# Side-chain changes in a minibinder against a DUF3224 protein

The target, a DUF3224 domain-containing protein from the Telluria group: MGKASGEFDVAMVPQPVAELNASTGIGRMTLDKRYHGALTATGQGEFLSYQGAVPTSAVYVAIEKVEGTLDGRRGSFALQHAGVMGGEHAGLRIVVAPDSGTGELTGLRGTLDIRMEQGKHFYDFEYSLGE

The starting minibinder, 94 residues long: GKSKNHYIFYFFYIIVKKGNKDYLKRLFRYFFGDSVDFDFDDLDEDELYLIALPLLFVFMDLVKNFKSLEEIKKILEKIFSEDEVKEIMDIIKR

Structure prediction before any mutation:
Amino acid sequence: MGKASGEFDVAMVPQPVAELNASTGIGRMTLDKRYHGALTATGQGEFLSYQGAVPTSAVYVAIEKVEGTLDGRRGSFALQHAGVMGGEHAGLRIVVAPDSGTGELTGLRGTLDIRMEQGKHFYDFEYSLGE
Amino acid sequence: GKSKNHYIFYFFYIIVKKGNKDYLKRLFRYFFGDSVDFDFDDLDEDELYLIALPLLFVFMDLVKNFKSLEEIKKILEKIFSEDEVKEIMDIIKR
């Protein structure tokens, strides 16, 4: 079991939704990340959200492709985000997509947490490589 | 002390419902970058609600670990003028 932590930068840009979603309340952004530290990588992805009539109740999902090095191992993998605000299931879960690791990251599994410290974004990644 | 849901509510309220749209754009640029491919100054109402959501997750995280209002103020001081920070902090403390 490995643990990797560091800072990341993220840019998010609002995007047009598909025509089907013109009145559903679903929103869309792209995300573009630069991970520093034990994970030195780029991430690119899609972010979809819904927010209803209660301003502090919302959800999002995202899928992000990460490419670079993790503790010196080169490859790529995908992350799936699920975020819930409000209600009893509030929280954020970010997991490695099954069998998405490539190169030296083949067999990668794990969960990623994000946190804010002093106005900066940090990640904490708990992972394993197969056995 | 006030609950962390109170701080989140007042942050969302002042940014979205009270017309502090400039503050919302400046916070978003700070935490989520400025993009030459998107005009943050010409956002419609739906786009303003969209960019508020990632910021709400940021502020949820800032308050969940019993962080002080002083830490929140220090972050705001990186983004806003002294007078603007005072205005925001007065609203949050209500």

The site is a largely hydrophobic face of the target's strands, bordered by loops. Binder helix 3 runs across it, from target P14 and M29, past A58, Y60 and M85, to M116. Beside it, helix 2 lays phenylalanines against target V10, M12 and H121.

All structures and binding outcomes here are predictions, with nothing measured. Each variant is made from and compared with the reference, the best design so far.

## L to S at position 53

Binder L53, in helix 3, rests on target A58 and Y60. The serine variant ranks lower. S53 hydrogen-bonds to target S49, which apparently does not repay the lost hydrophobic packing.

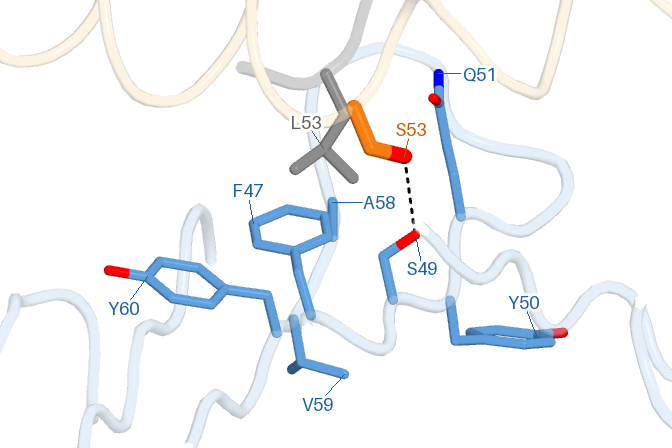
L to S at position 53 near target S49, A58 and Y60, with the old side chain gray, the new one orange and target residues blue. Dashes in these pictures mark polar contacts in a single prediction; the text goes by what most predictions agree on, which may be fewer bonds.

## Y to R at position 10, D to N at 61, L to E at 62

Binder Y10 has no steady target contact, D61 touches target R115 and hydrogen-bonds to the M116 backbone, and binder L62 lies against M116. Predicted affinity is far lower, and no reliable pose emerges. Putting a charge against methionine may contribute, but the three effects cannot be separated.

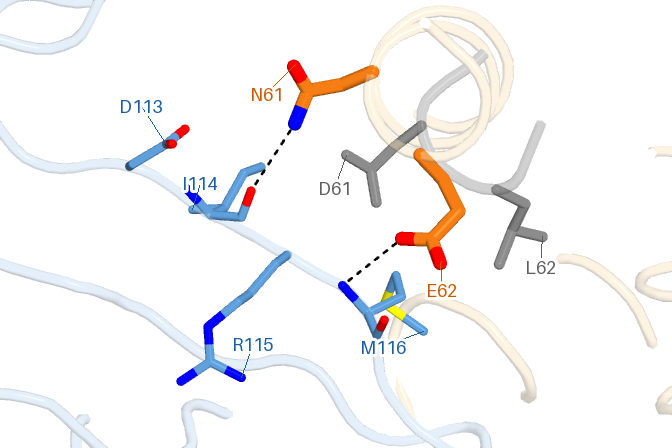
D to N at position 61 and L to E at 62, near target R115 and M116.

## D to N at position 61

Here only binder D61 changes, beside target R115 and M116. The ranking is about the same, so the reference stays. N61 hydrogen-bonds to the backbone of target I114 and M116, as suits an amide that both donates and accepts. This change alone does not explain the previous collapse.

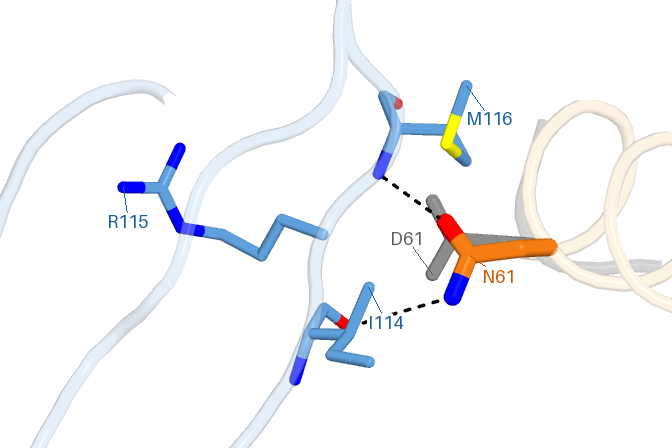
D to N at position 61, with target I114, R115 and M116.

## E to Q at position 47, L to E at 62, K to R at 64

Of binder E47, L62 and K64, only the leucine steadily touches the target, at M116. The variant comes out far behind in the prediction, without a dependable placement. Both collapses share E62, making it a suspect in this background, though neither isolates it.

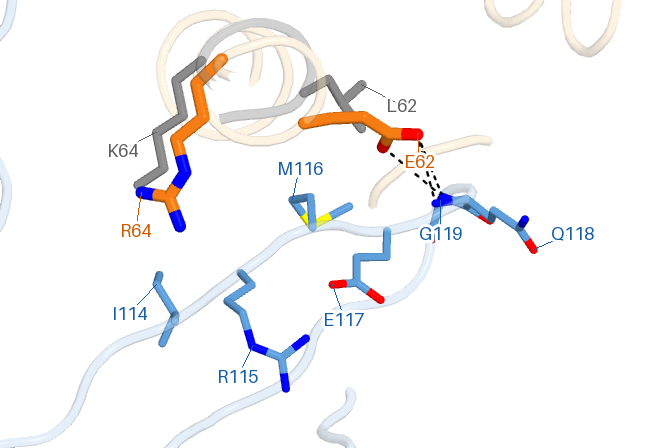
L to E at position 62 and K to R at 64, along target I114 through G119.

## L to W at position 53, V to F at 58

Binder L53 meets target A58 and Y60, while binder V58 meets target M116. Together the changes are expected to hurt badly. The binder's position becomes uncertain, perhaps because the larger rings keep helix 3 from settling onto the strands.

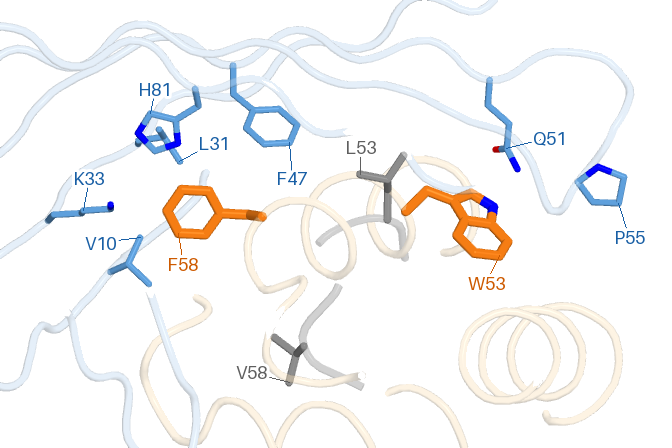
L to W at position 53 and V to F at 58, with target V10, L31, F47 and Q51.

## F to Q at position 28

Binder F28, in helix 2, covers target M12 and M29. With glutamine, predicted affinity is lower. Q28 finds no lasting partner, and binder F32 loses its packing and backbone hydrogen bond with target M12. The ring probably suits the methionines better and helps seat its neighbour.

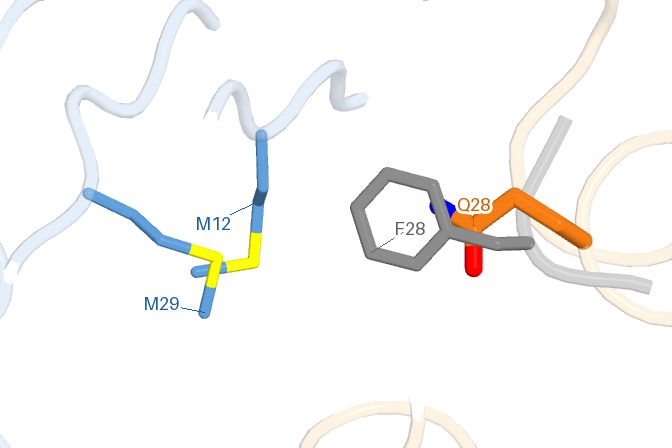
F to Q at position 28, beside target M12 and M29.

## L to Y at position 62

Binder L62 leans on target M116 near the end of helix 3. Tyrosine ranks far lower. With no trustworthy pose, contacts cannot explain the result, but the starting design seems sensitive to losing this leucine.

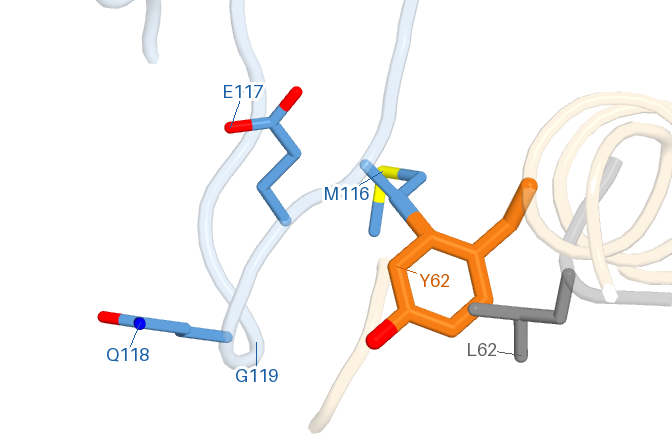
L to Y at position 62, near target M116 through G119.

## L to I at position 53, L to M at 56

Binder L53 sits on target A58 and Y60, and binder L56 on target M85. This pair comes out ahead in the prediction and becomes the reference. I53 lies against target S49 and Q51, M56 reaches target T56 while keeping M85, and binder P54 gains target F47. Reshaping the surface while keeping it hydrophobic plausibly improves the fit, though neither change can claim the credit alone.

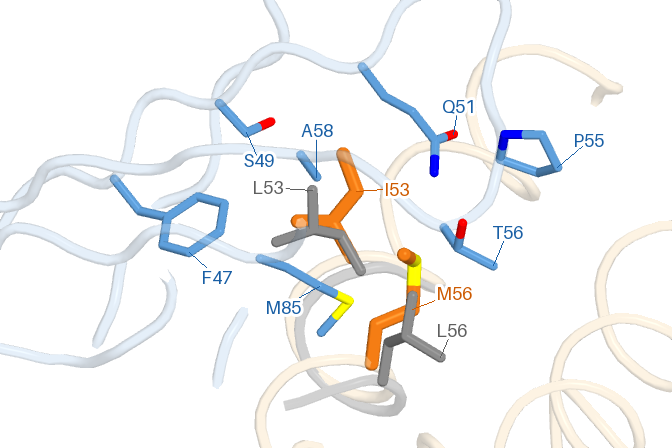
L to I at position 53 and L to M at 56, with target S49, Q51, T56 and M85.

## F to M at position 9, D to N at 61, L to E at 62

Binder F9, in helix 1, touches target T56. Binder D61 and L62 both meet target M116, with the aspartate also against R115. The variant ranks higher, and all three changes are carried forward.

M9 spreads over target T56, S57, M85 and G86, while binder N61 touches target I114 and binder E62 touches target M116. A flexible methionine may follow this surface better than a rigid ring. E62, present in two earlier collapses, is tolerated here, so its effect seems to depend on the surrounding sequence.

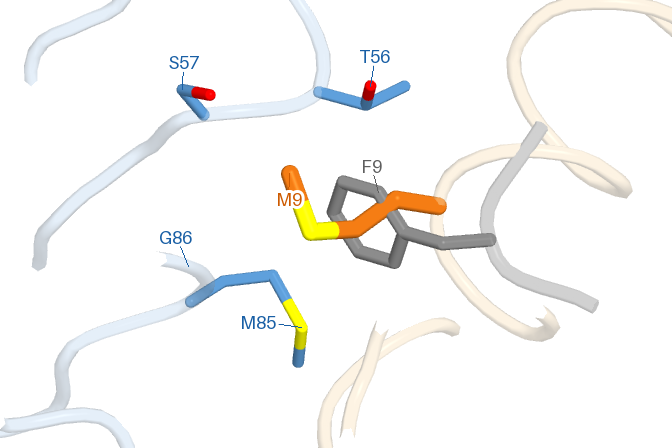
F to M at position 9, with the old binder laid onto the new pose, near target T56, S57, M85 and G86.

## F to M at position 32

Binder F32 nestles against target V10, M12 and H121. The change is expected to hurt greatly. M32 only grazes those residues, suggesting that this patch needs the broad ring as well as hydrophobicity.

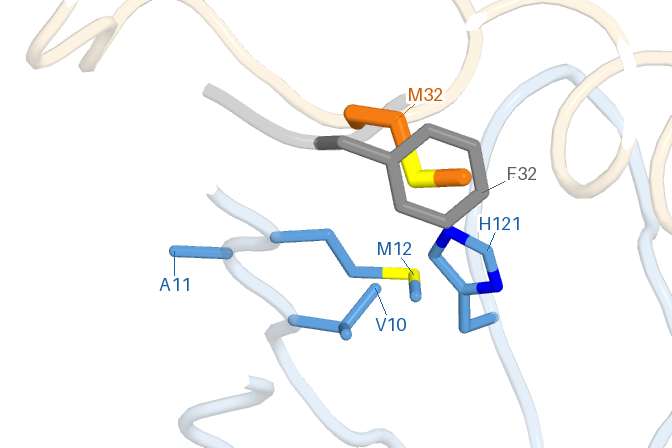
F to M at position 32, with target V10, M12 and H121.

## I to K at position 53, F to Y at 57

Binder I53 contacts target F47, Q51 and A58, and binder F57 lies over target Y60, G83, V84 and M85. Predicted affinity is much lower, with no convincing bound arrangement. Burying either a charge or a hydroxyl in these mostly nonpolar surroundings could be responsible.

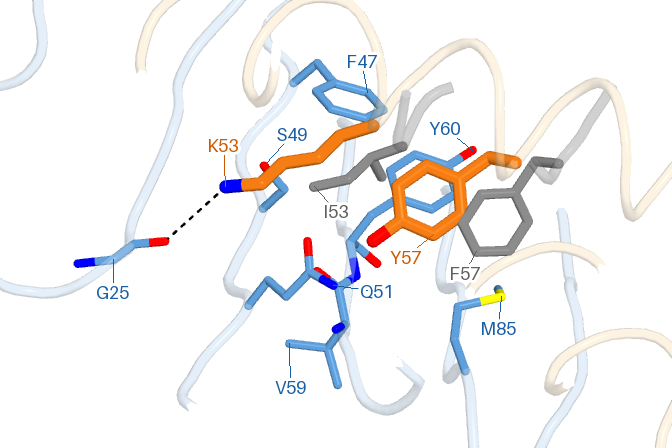
I to K at position 53 and F to Y at 57, near target F47, Q51, Y60 and M85.

## F to H at position 31, K to A at 78

Binder F31 touches target M116, G119 and H121, with a backbone hydrogen bond to H121. Binder K78, in helix 4, only brushes target Q118. The variant ranks far lower. H31 keeps the hydrogen bond and the G119 contact but loses the other packing, and A78 has no steady partner. The lost phenyl packing seems the likelier cause, though it is not tested alone.

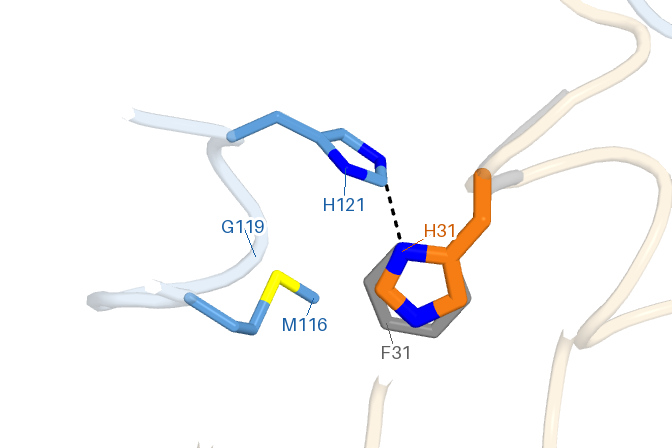
F to H at position 31, with target M116, G119 and H121.

## V to D at position 58

Binder V58 makes a hydrophobic contact with target M116. Aspartate is expected to help, and this variant becomes the reference. D58 still touches M116 and adds a hydrogen bond to target H121, while binder F31 loses its backbone bond to that histidine. Binder Y30 also gains target Q118, and binder N61 bonds to the target I114 backbone. A short carboxylate probably works here because a polar partner lies within reach.

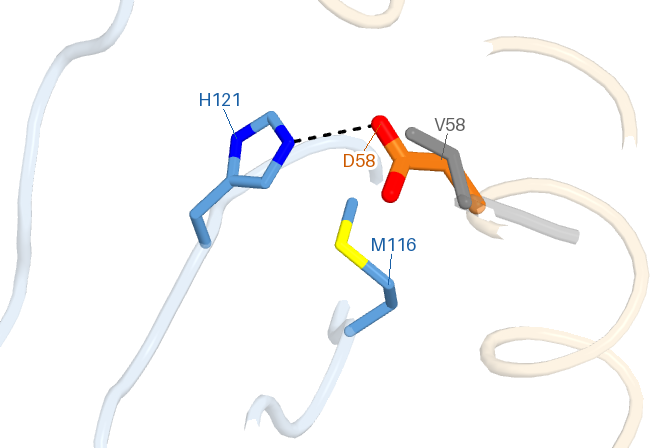
V to D at position 58, beside target M116 and H121.

## L to A at position 50, E to Y at 62, K to Q at 78

Binder L50 covers target G27 and M29. Binder E62 hydrogen-bonds to the backbone of target Q118 and G119, and binder K78 bonds to Q118. The combination falls far behind in the prediction. A50 scarcely reaches the target and Q78 loses steady contact, although Y62 lies along target M116 through G119 and keeps the G119 bond. The losses may outweigh the tyrosine's packing, or the tyrosine may itself be unfavorable.

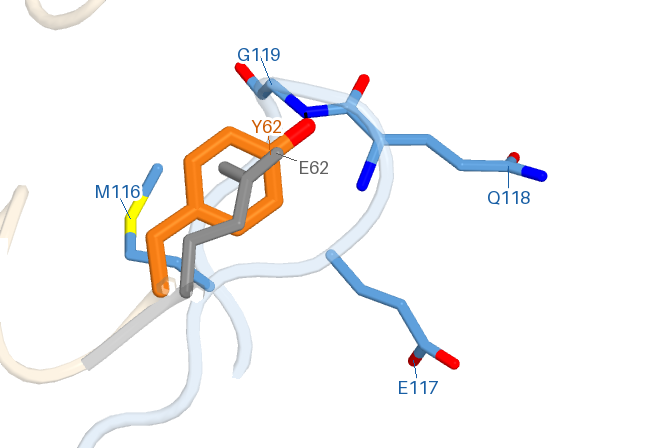
E to Y at position 62, along target M116 through G119.

## Y to N at position 49, F to Y at 57, E to D at 62

Binder Y49 touches target P55 and T56 and makes a backbone hydrogen bond to Q51. Binder F57 covers target Y60 and G83 through M85, while binder E62 bonds to target Q118 and G119. This variant ranks much lower. N49 only skims Q51 and Y57 retains just M85, whereas D62 preserves the loop bonds. Lost aromatic packing is the likely cost, and Y57 is again a suspect without being isolated.

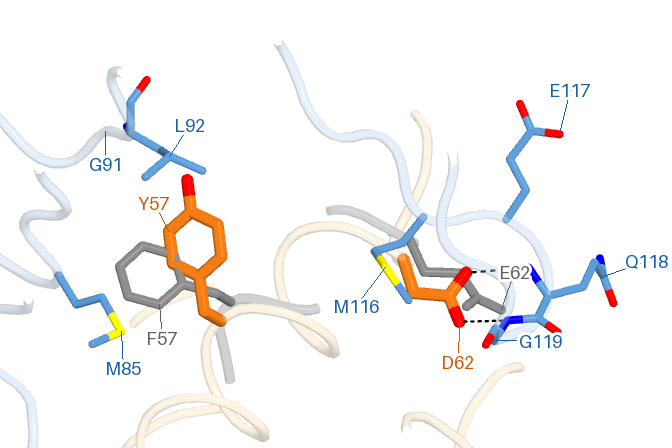
F to Y at position 57 and E to D at 62, with target M85, M116, Q118 and G119.

## I to V at position 51

Binder I51 rests against target P14. Predicted affinity is essentially unchanged, and the reference keeps isoleucine. V51 reaches the same proline, so the extra carbon appears dispensable.

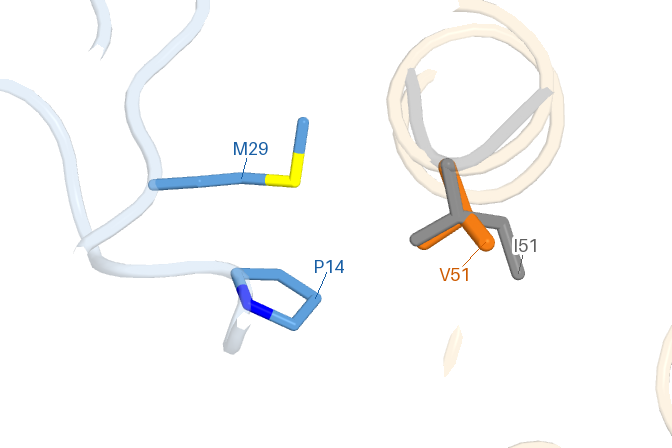
I to V at position 51, near target P14 and M29.

## M to A at position 60

Binder M60 lies against target M85. Alanine comes out about level in the prediction and is not adopted. A60 hardly reaches M85, but new contacts, including binder N5 with M85 and binder F57 with target L92, may compensate.

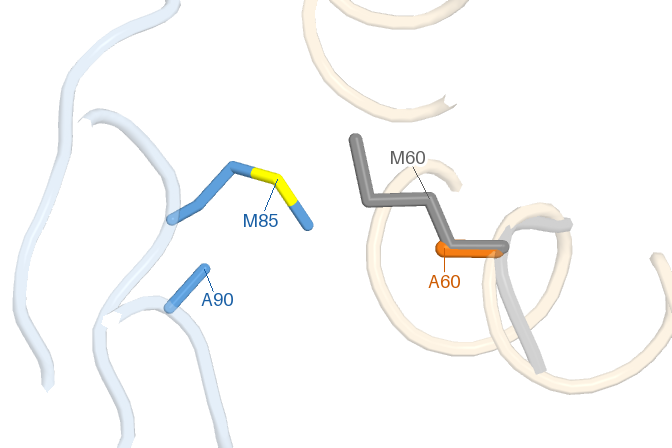
M to A at position 60, with target M85 and A90.

## D to Q at position 46

Binder D46, in helix 3, has no persistent target contact. The variant ranks about the same, leaving the reference in place. Q46 finds no partner either, which probably explains why removing the charge matters so little.

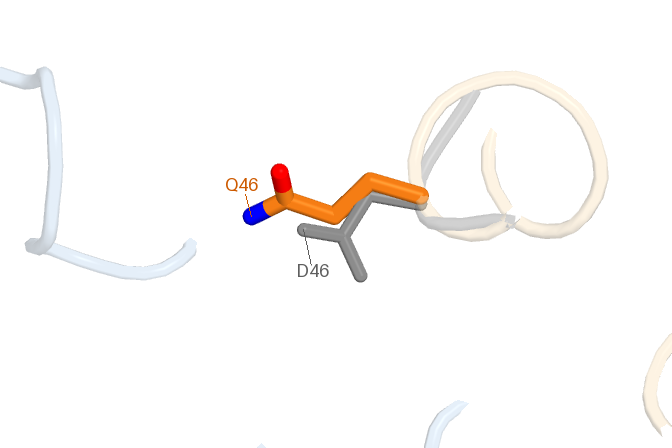
D to Q at position 46, with no target residue close enough to be drawn.

## The final design and what this target wants

The best design overall is the variant that introduces D58: GKSKNHYIMYFFYIIVKKGNKDYLKRLFRYFFGDSVDFDFDDLDEDELYLIAIPLMFDFMNEVKNFKSLEEIKKILEKIFSEDEVKEIMDIIKR

It carries M9, I53, M56, D58, N61 and E62, ranks far higher than the start, and has a confidently predicted interface.

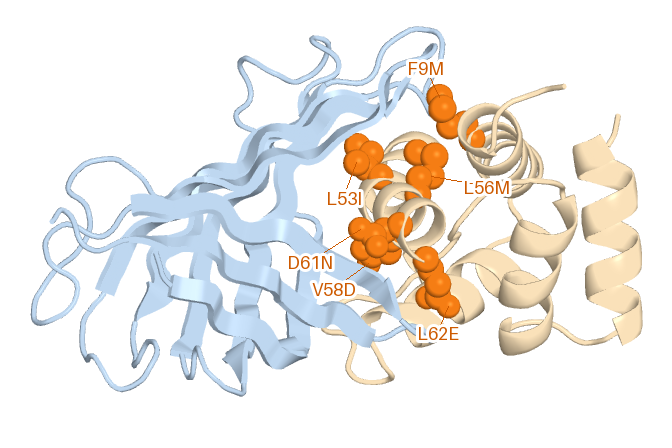
The final complex, with the target pale blue, the binder pale orange and side chains that differ from the start as orange spheres.

The predictions favor a well-fitted hydrophobic core. Phenylalanines at binder positions 28 and 32, near target M12, have the clearest support, since single replacements rank lower. Combined changes also argue, less directly, for keeping binder F31, Y49, L50 and F57. Isoleucine at 53 and methionines at 9 and 56, the latter two bridging target T56 and M85, are favored as parts of combinations.

Along the target edge from I114 to H121, the predictions favor polar side chains with partners: binder D58 for the histidine, and binder N61 and E62 for the backbone. Only D58 shows a benefit as a single change, and E62 seems to depend on context. Binder positions 46, 51 and 60 tolerate the replacements tried.

The predictions disfavor trading away the helix 2 phenylalanines, serine at 53, and tyrosine in place of binder L62. On the weaker evidence of combinations, they also warn against a charged or very large residue at 53, a hydroxyl on the ring at 57, and a bulky ring at 58.